Reading a nanobody interface on ApaG

The surface this nanobody covers is made mostly of β-strands, together with a short stretch of loop, and it mixes hydrophobic side chains with arginines and exposed backbone. It belongs to the Co2+/Mg2+ efflux protein ApaG from Alteromonadaceae. All structures and binding effects here come from computation, and none should be taken as a laboratory result.

Target sequence: MQTTSDIVIEVNTQFIGQHTGDNVIRYAFTYHITMTNIGLEPLQLRNRYWLITDGNGDTQEVSGAGVVGEEPVIAPDESFEYRSGAVLDTPVGTMQGHYEFEFKDGTLFKAPINVFSLAVANALN

Starting nanobody: QVQLVESGGGLVQAGGSLRLSCAASGFTVILYNMYWYRQAPGKEREWVAAIMLLGSSPEYADSVKGRFTISRDNAKNTVYLQMNSLKPEDTAVYYCYVELYSSYWGQGTQVTVSA

The predicted pose of the binder on its target:
């Protein structure tokens, strides 16, 4: 979806399994992000922010520079893709947040990421 | 407290092998994507390899495909980078990296490949 930013963000998620440790079950998901620059100028990814909410309403926040150790410059009509993961204490939850991009002149803007679900399909029964 | 400690670097002749280790504490490595990066003097840090959470398929930079293997020992909470057929251009400081609540980098281990 196009926001006020020149970046279109697409998200795909996948449940990849559960892990039991210390008598606690944790549910692991991947998310695949594609960022496409539909504007006229190169943009550099500077920061990320995630709000992750589990099925109990408990939240985690993640913030930091770049993604996957990189601060890519995305030229007009180009895309950057990456995969990462999230772990929940419940079989369902959500993620939302934003990326912060920088124009060549140093102006910053936030590209919001609409809320999306993380879910184990069988856990919805 | 999250910590990543790399070891196993050293001096090796071209064509040789080294195995790097990244011992992690403060989190369980199987539940997170783990990465190796490297940085040669005067160059930008570059991605080398990744192992996805729960043992998903590993991924490699084109420059190291077929020569490097990333793996994990969950009992030791440790990630490895097996580097075979080393070339002088593999000379760099190698860093272990994880994204949890923030970005965490190890201190790095030097690999030097001589002709």
């Amino acid at each position: 979806m196009q926001t006020t930013s020149d970046i279109v963000i697409e998200v795909n998620t996948q449940f990849i399994g559960q892990h039991t440790g210390d008598n606690v079950i944790r549910y692991a998901f991947t998310y695949h992000i594609t960022m496409t620059n539909i504007g006229l100028e190169p943009l550099q990814l500077r920061n990320r922010y995630w709000l992750i909410t589990d099925g109990n309403g408990d939240t985690q926040e993640v913030s930091g520079a770049g993604v996957v150790g990189e601060e890519p410059v995305i030229a007009p009509d180009e895309s950057f893709e990456y995969r990462s993961g999230a772990v929940l204490d419940t079989p369902v939850g959500t993620m939302q947040g934003h990326y912060e991009f920088e124009f060549k002149d140093g102006t910053l803007f936030k590209a919001p990421i609409n809320v999306f679900s993380l879910a184990v399909a069988n856990a919805l029964n | 407290q999250v910590q990543l400690v790399e070891s196993g670097g050293g001096l090796v002749q071209a064509g040789g092998s080294l195995r790097l280790s990244c011992a992690a504490s403060g989190f369980t490595v199987i539940l997170y994507n783990m990465y190796w990066y490297r940085q040669a003097p005067g160059k930008e840090r570059e991605w080398v390899a990744a192992i996805m959470l729960l043992g998903s398929s590993p991924e490699y930079a084109d420059s190291v495909k077929g020569r490097f293997t990333i793996s994990r020992d969950n009992a030791k909470n440790t990630v490895y980078l097996q580097m075979n057929s080393l070339k002088p251009e593999d000379t760099a400081v190698y860093y272990c990296y994880v994204e949890l609540y923030s970005s965490y980098w190890g201190q790095g281990t030097q690999v030097t490949v001589s002709a």

Numbering runs sequentially along each chain rather than following an antibody scheme. At the start, the binder's CDR1 lies against ApaG's His19, Arg26, Val68 and Val87, its CDR2 around ApaG's Ile16, and its CDR3 against ApaG's Arg48, Val68 and Gly69. Every change is made in the binder, and each design is compared with the working design, the best so far.

What happens when p.Glu59Tyr, p.Tyr97Met and p.Ser102Gln are made together? Tyr97 packs on the target's Val68 and Gly69, while Glu59 grazes its Arg83 and Ser102 its Arg48 and Ser63. The design ranks worse, and no reliable pose emerges. Losing the aromatic ring against the target's loop may matter, but the three changes cannot be separated.

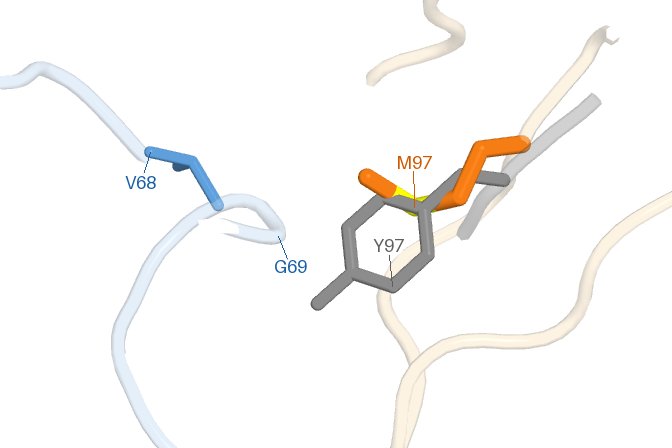
The change p.Tyr97Met beside target Val68 and Gly69, with the old side chain gray, the new one orange and target residues blue. These views use one predicted model apiece and draw its polar contacts as dashes; the description keeps to bonds found in a majority of the models.

How does the pair p.Met52Ile and p.Tyr101Ser fare? Met52 only brushes ApaG's Arg83, and Tyr101 lies lightly along its strand from Gln60 to Ser63. Predicted binding is weaker. The complex cannot be placed with confidence, and such light contacts do not explain why.

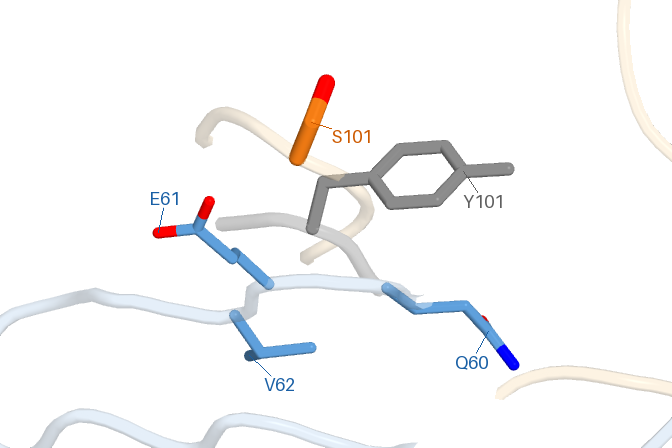
The change p.Tyr101Ser with target Gln60, Glu61 and Val62.

What about p.Asn33Ile with p.Ser103Asp? Asn33 skims the target's Arg83, Ser84 and Gly85, and Ser103 hydrogen-bonds to its Arg48. This design ranks better and becomes the working design. Ile33 packs on ApaG's Ser84, while Asp103 forms a salt bridge with its Arg48 and a hydrogen bond to its Ala65 backbone. The binder's Glu99 and Ser102 also gain hydrogen bonds, to the target's Ser84 and Ser63 backbone respectively. Charge pairing and closer packing could both contribute.

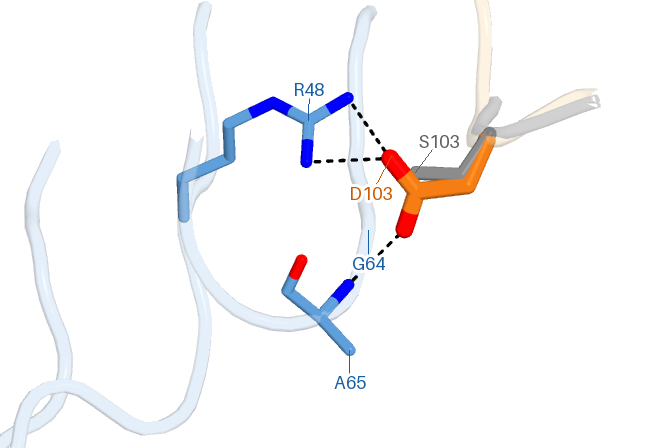
The change p.Ser103Asp with target Arg48, Gly64 and Ala65.

Where do p.Tyr32Val and p.Leu54Ser lead? Tyr32 rests on the target's Val87, and Leu54 on its Ile16, Gly17 and Ala28. The design ranks far lower, with no dependable pose. Both side chains shrink, and a small polar serine seems a poor cover for the hydrophobic patch under Leu54, though either change could be responsible.

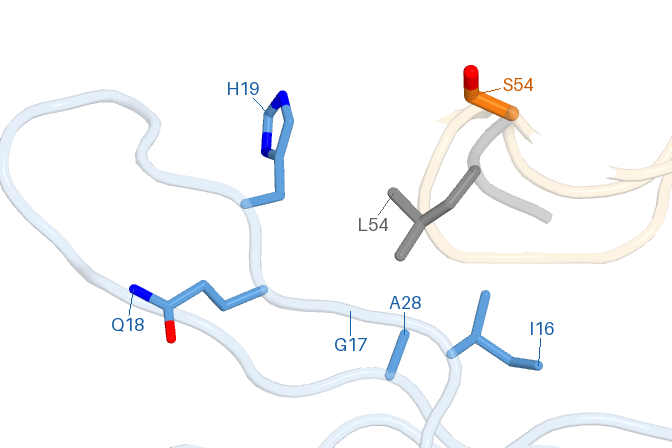
The change p.Leu54Ser, laid onto the earlier pose, with target Ile16 through His19 and Ala28.

Does it matter if that leucine becomes its isomer, in p.Leu54Ile with p.Ser102Leu? Leu54 covers the same patch, and Ser102 hydrogen-bonds to the backbone of ApaG's Ser63. Predicted binding weakens. Ile54 keeps no consistent contact, and Leu102 merely brushes ApaG's Ser63. Isoleucine branches closer to the backbone than leucine, so shape may count as well as hydrophobicity at position 54, although the lost hydrogen bond is another candidate.

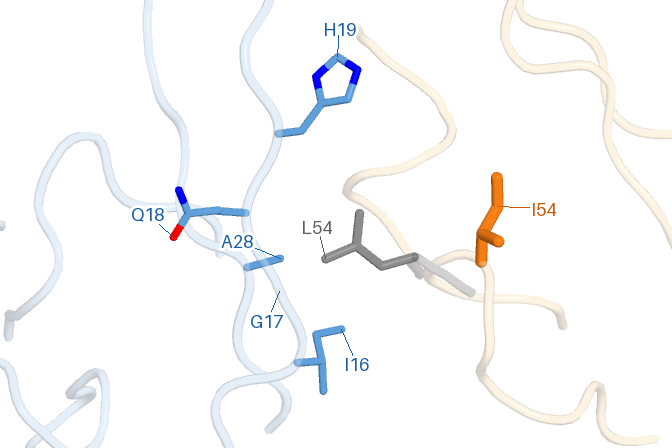
The change p.Leu54Ile with target Ile16 through His19 and Ala28.

What follows from p.Tyr101Ser and p.Ser102Gly? Both old residues hydrogen-bond to the backbone of the target's Ser63, Tyr101 through its own backbone. The design ranks higher, and both changes are carried forward. Ser101 keeps the backbone bond, which needs no particular side chain, while Gly102 makes only light contact. The binder's Glu99 gains a hydrogen bond to ApaG's Tyr31 and packing on its Val62, and Tyr35 bonds to ApaG's Arg83 backbone, though Tyr97 lets go of ApaG's Gly69. A slimmer CDR3 may settle better against the strands. Ser101 also appeared in a design that ranked worse, so its context evidently matters.

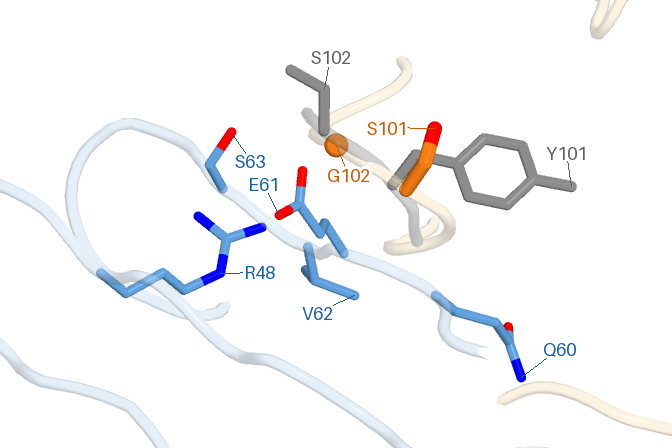
The changes p.Tyr101Ser and p.Ser102Gly with target Arg48 and Gln60 through Ser63.

And if an acid moves along CDR3, through p.Glu99Ser and p.Gly102Glu? Glu99 forms a salt bridge with the target's Arg48, hydrogen-bonds to its Tyr31 and Ser84, and packs on its Val62. Gly102 sits lightly by ApaG's Arg48 and Ser63. The result ranks worse. Ser99 manages only a hydrogen bond to that arginine, and Glu102 just grazes the target's Ser63. The charge apparently needs to be in the right place.

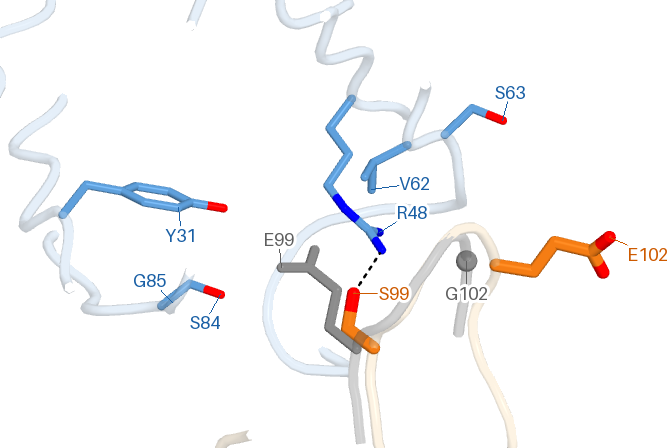
The changes p.Glu99Ser and p.Gly102Glu with target Tyr31, Arg48, Val62, Ser63, Ser84 and Gly85.

How do p.Tyr32Pro and p.Ser101Tyr compare with the working design? Tyr32 packs on ApaG's Val87, and Ser101 pairs backbone to backbone with its Ser63. Predicted binding is weaker, and the pose shifts. Pro32 touches the target's Gly85 and Val87, while Tyr101 packs on the target's Ile52, Gln60 and Val62 and bonds to its Val87 backbone. However, the binder loses its contacts from Leu31 to target His19, Leu54 to target Gly17, and Glu99 to target Tyr31. The new contacts seem not to repay the displaced ones.

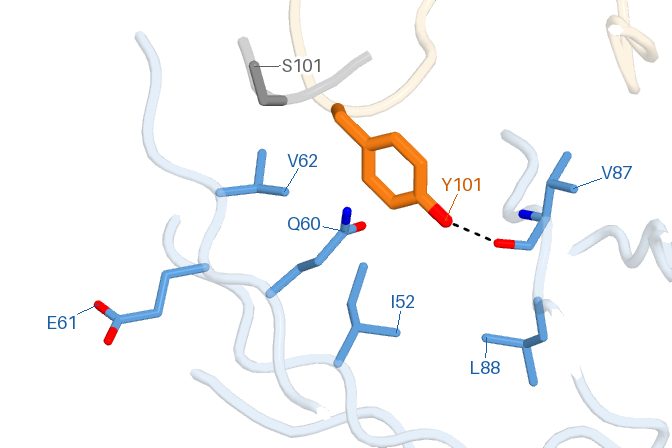
The change p.Ser101Tyr with target Ile52, Gln60 through Val62, Val87 and Leu88.

What do p.Glu99Ser and p.Asp103Trp do together? Both acids form salt bridges with the target's Arg48, and Glu99 also reaches its Tyr31, Val62 and Ser84. The design ranks far worse and yields no trustworthy pose. Leaving the arginine without either acidic partner is a likely cause, and the bulky tryptophan may add to it.

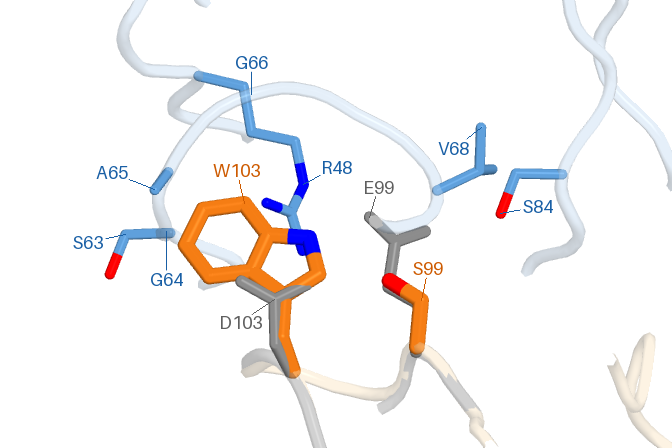
The changes p.Glu99Ser and p.Asp103Trp, laid onto the earlier pose, with target Arg48, Ser63 through Gly66, Val68 and Ser84.

Suppose p.Tyr32Glu joins two reversions, p.Ile33Asn and p.Asp103Ser: what then? Tyr32 packs on ApaG's Val87, Ile33 on its Arg83 and Ser84, and Asp103 pairs with its Arg48. Predicted binding is much weaker. Glu32 finds no lasting contact, Asn33 hydrogen-bonds to the target's Ser84, and Ser103 to its Arg48 and Ala65 backbone. The binder's Tyr97 regains ApaG's Gly69, but Glu99 loses ApaG's Tyr31 and Val62. Hydrogen bonds appear to be a poor exchange for the lost packing and salt bridge.

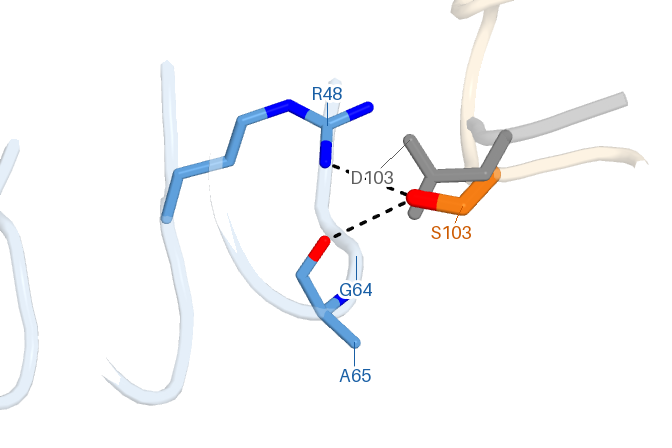
The change p.Asp103Ser with target Arg48, Gly64 and Ala65.

What comes of p.Leu31Arg, p.Tyr35Val and p.Asp103Asn? Leu31 lies on the target's His19 and Arg26, Tyr35 packs on its Val68 and bonds to its Arg83 backbone, and Asp103 pairs with its Arg48. This design ranks far lower, and its pose is uncertain. Each change has a plausible cost: arginine brings like charge toward ApaG's Arg26, valine lacks tyrosine's reach and hydroxyl, and asparagine cannot form a salt bridge.

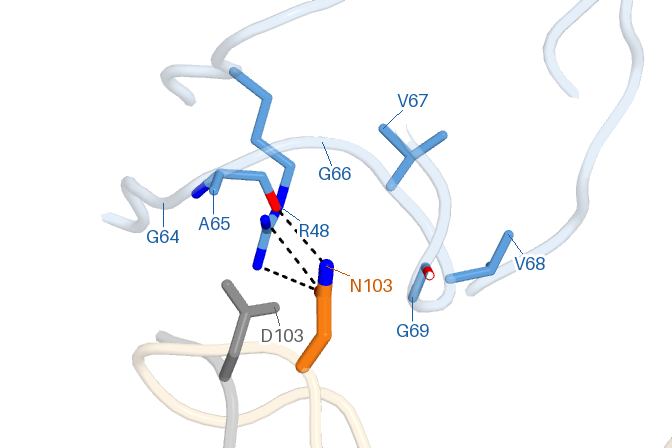
The change p.Asp103Asn with target Arg48 and Gly64 through Gly69.

Is the answer different with p.Leu31Ser, p.Tyr35Leu and p.Asp103Ala? The same residues are replaced, with the same contacts to ApaG's His19, Arg26, Val68, Arg83 and Arg48. Again the design ranks far worse, without a credible pose. No positive charge is added this time, so losing the original interactions may be explanation enough, though neither design shows which position matters most.

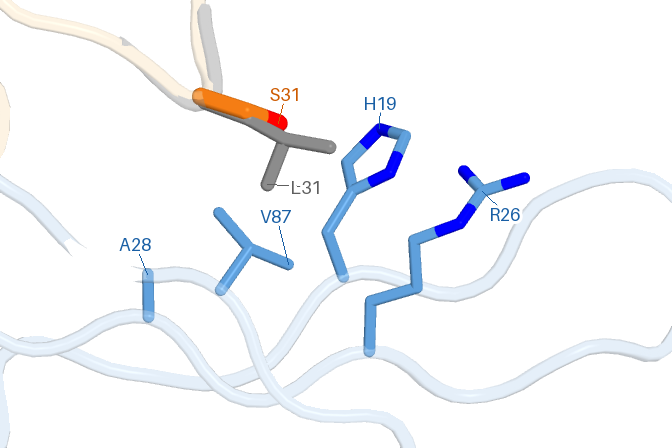
The change p.Leu31Ser, laid onto the earlier pose, with target His19, Arg26, Ala28 and Val87.

What is the effect of p.Glu59Asp with p.Tyr97Lys? In the working design, Glu59 makes a salt bridge with the target's Arg83, and Tyr97 packs on its Val68. Predicted binding is far weaker. Asp59 holds no stable contact, and Lys97 only skims ApaG's Gly69. The binder's Tyr35 and Tyr37 lose their hydrogen bonds to the target backbone, and Tyr32 leaves ApaG's Val87, despite some new CDR2 packing. Aspartate may be too short for the bridge, and lysine offers no flat face to the valine.

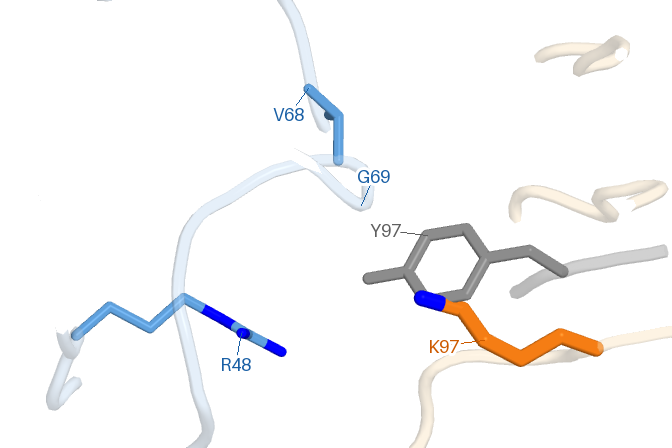
The change p.Tyr97Lys with target Arg48, Val68 and Gly69.

How about p.Tyr32Arg and p.Leu53Ser? Tyr32 sits on ApaG's Val87, and Leu53 packs on its Ile16 and Thr30. Predicted binding is stronger, so this becomes the working design. Arg32 still packs on that valine, plausibly through the hydrocarbon part of its long side chain, while Ser53 barely reaches the target's Ile16 and Ala28. The contacts do not explain the gain, but they suggest that leucine is dispensable at position 53.

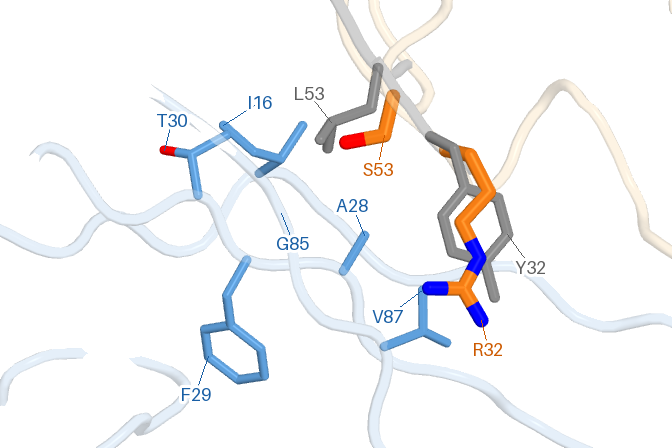
The changes p.Leu53Ser and p.Tyr32Arg with target Ile16, Ala28 through Thr30, Gly85 and Val87.

Where does a design with p.Arg32Leu, p.Glu59Gln and p.Tyr97Trp land? Arg32 packs on the target's Val87, Glu59 pairs with its Arg83, and Tyr97 rests on its Val68. It ranks much lower, and no pose can be relied on. Glutamine keeps glutamate's length but not its charge, and tryptophan enlarges the ring beside the loop. Either could be costly, as could the leucine.

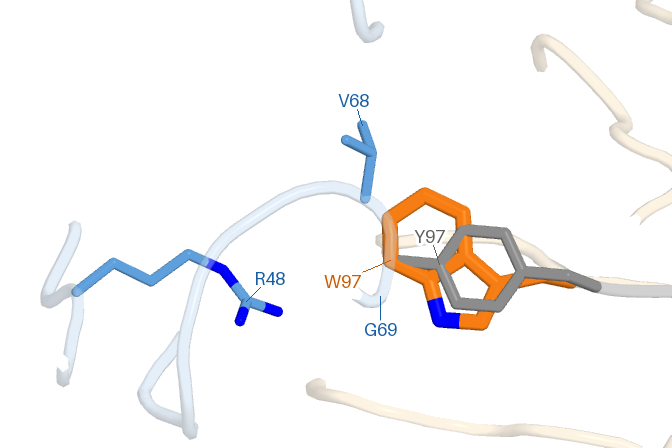
The change p.Tyr97Trp with target Arg48, Val68 and Gly69.

What do p.Glu99Pro and p.Leu100Phe bring? Glu99 ties together ApaG's Tyr31, Arg48, Val62 and Ser84, whereas Leu100 scarcely touches its Val62. The design ranks far worse, with no settled pose. Proline removes the carboxylate and constrains the backbone, making it the likelier cause, although the phenylalanine is not tested alone.

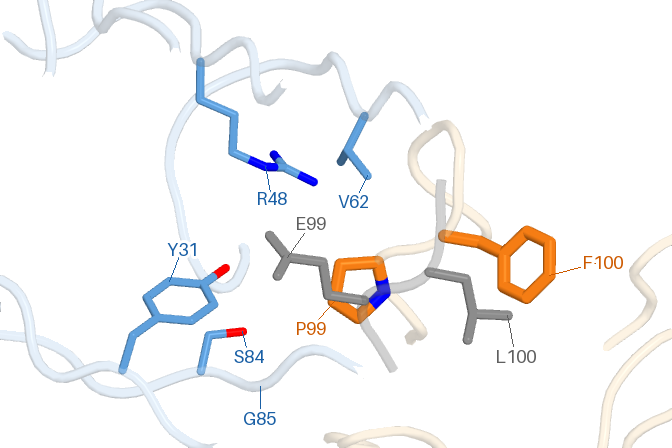
The changes p.Glu99Pro and p.Leu100Phe with target Tyr31, Arg48, Val62, Ser84 and Gly85.

How does CDR2 respond to p.Met52Ile, p.Gly55Ile and p.Pro58Thr? Met52 brushes the target's Arg83, while Gly55 and Pro58 have no regular contact. The design ranks better, and all three changes are kept. Ile55 now packs on ApaG's Ile16, Ile52 lightly touches its Ile16, Thr30 and Arg83, and Thr58 makes no consistent contact. Extra hydrophobic cover on the target's Ile16 is the most plausible reason, but no change is isolated.

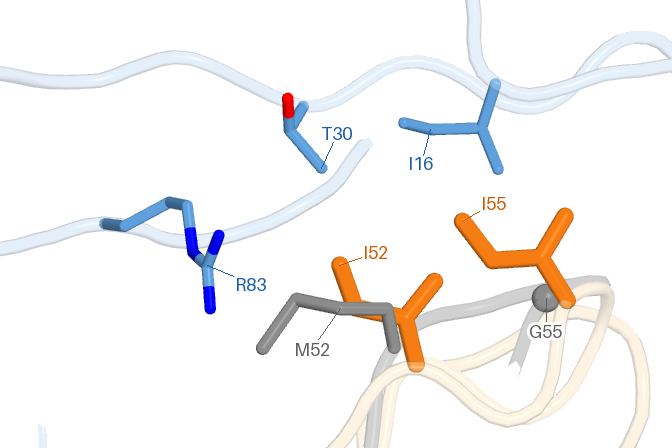
The changes p.Met52Ile and p.Gly55Ile with target Ile16, Thr30 and Arg83.

What happens with p.Tyr97Trp and p.Leu100Arg? Tyr97 packs on ApaG's Val68, and Leu100 grazes its Val62. Predicted binding is much weaker, and the pose is unresolved. Tryptophan may not fit where tyrosine does, and arginine adds positive charge to a loop that faces the target's Arg48.

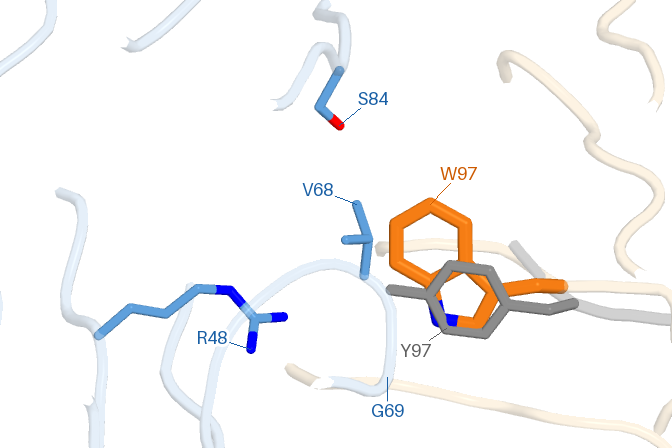
The change p.Tyr97Trp with target Arg48, Val68, Gly69 and Ser84.

And when p.Tyr97Trp is paired with p.Asp103Ser? Tyr97 rests on the target's Val68, and Asp103 forms its salt bridge with the target's Arg48. The design ranks far lower, again lacking a reliable pose. Earlier designs with Ser103 do find a pose, whereas none with Trp97 does. That points toward the tryptophan, though the lost charge probably contributes.

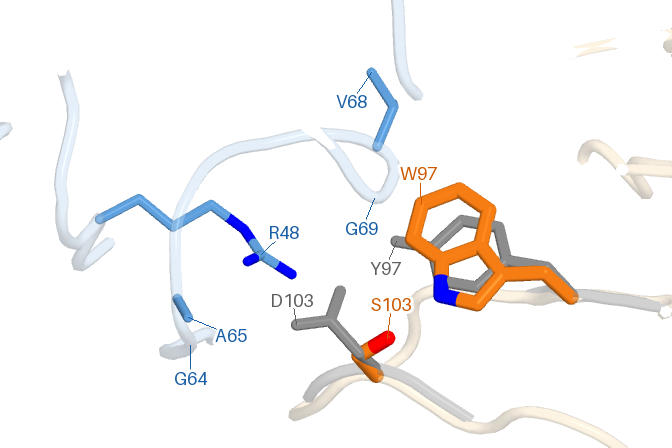
The changes p.Asp103Ser and p.Tyr97Trp, laid onto the earlier pose, with target Arg48, Gly64, Ala65, Val68 and Gly69.

The best design overall carries p.Tyr32Arg, p.Asn33Ile, p.Met52Ile, p.Leu53Ser, p.Gly55Ile, p.Pro58Thr, p.Tyr101Ser, p.Ser102Gly and p.Ser103Asp. It ranks far better than the starting nanobody, and its interface is predicted with confidence.

Final nanobody: QVQLVESGGGLVQAGGSLRLSCAASGFTVILRIMYWYRQAPGKEREWVAAIISLISSTEYADSVKGRFTISRDNAKNTVYLQMNSLKPEDTAVYYCYVELSGDYWGQGTQVTVSA

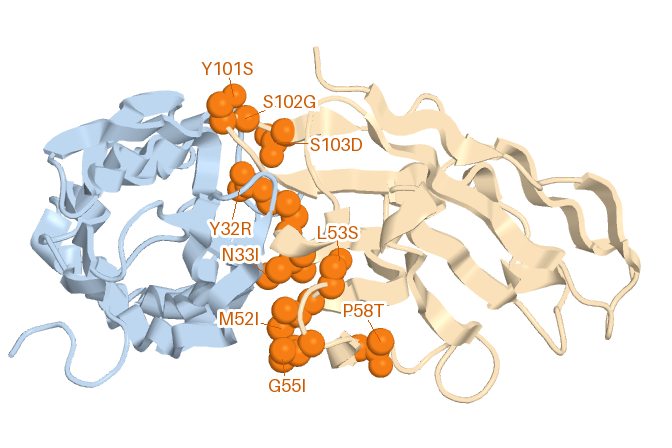
The whole final complex, with the target pale blue, the binder pale orange and side chains that differ from the start as orange spheres.

So what does this surface want from a binder? Since the changes always come in groups, the answer rests on patterns. The predictions favor acids facing ApaG's arginines: Glu99 and Asp103 at its Arg48, and Glu59 at its Arg83. Glu99 also anchors hydrogen bonds to the target's Tyr31 and Ser84. They favor the binder's Tyr35, Tyr37 and Tyr97 around ApaG's Val68, and small residues at binder positions 101 and 102, with backbone pairing to ApaG's Ser63.

For packing, the predictions favor Leu54 and Ile55 over the target's Ile16, Ile30 and Leu31 against its His19, Ile33 on its Ser84, and a long side chain such as Arg32 on its Val87. They disfavor neutralizing or shortening the acids, replacing Leu31, Tyr35 or Leu54, enlarging position 102, and exchanging Tyr97 for methionine, lysine or even tryptophan.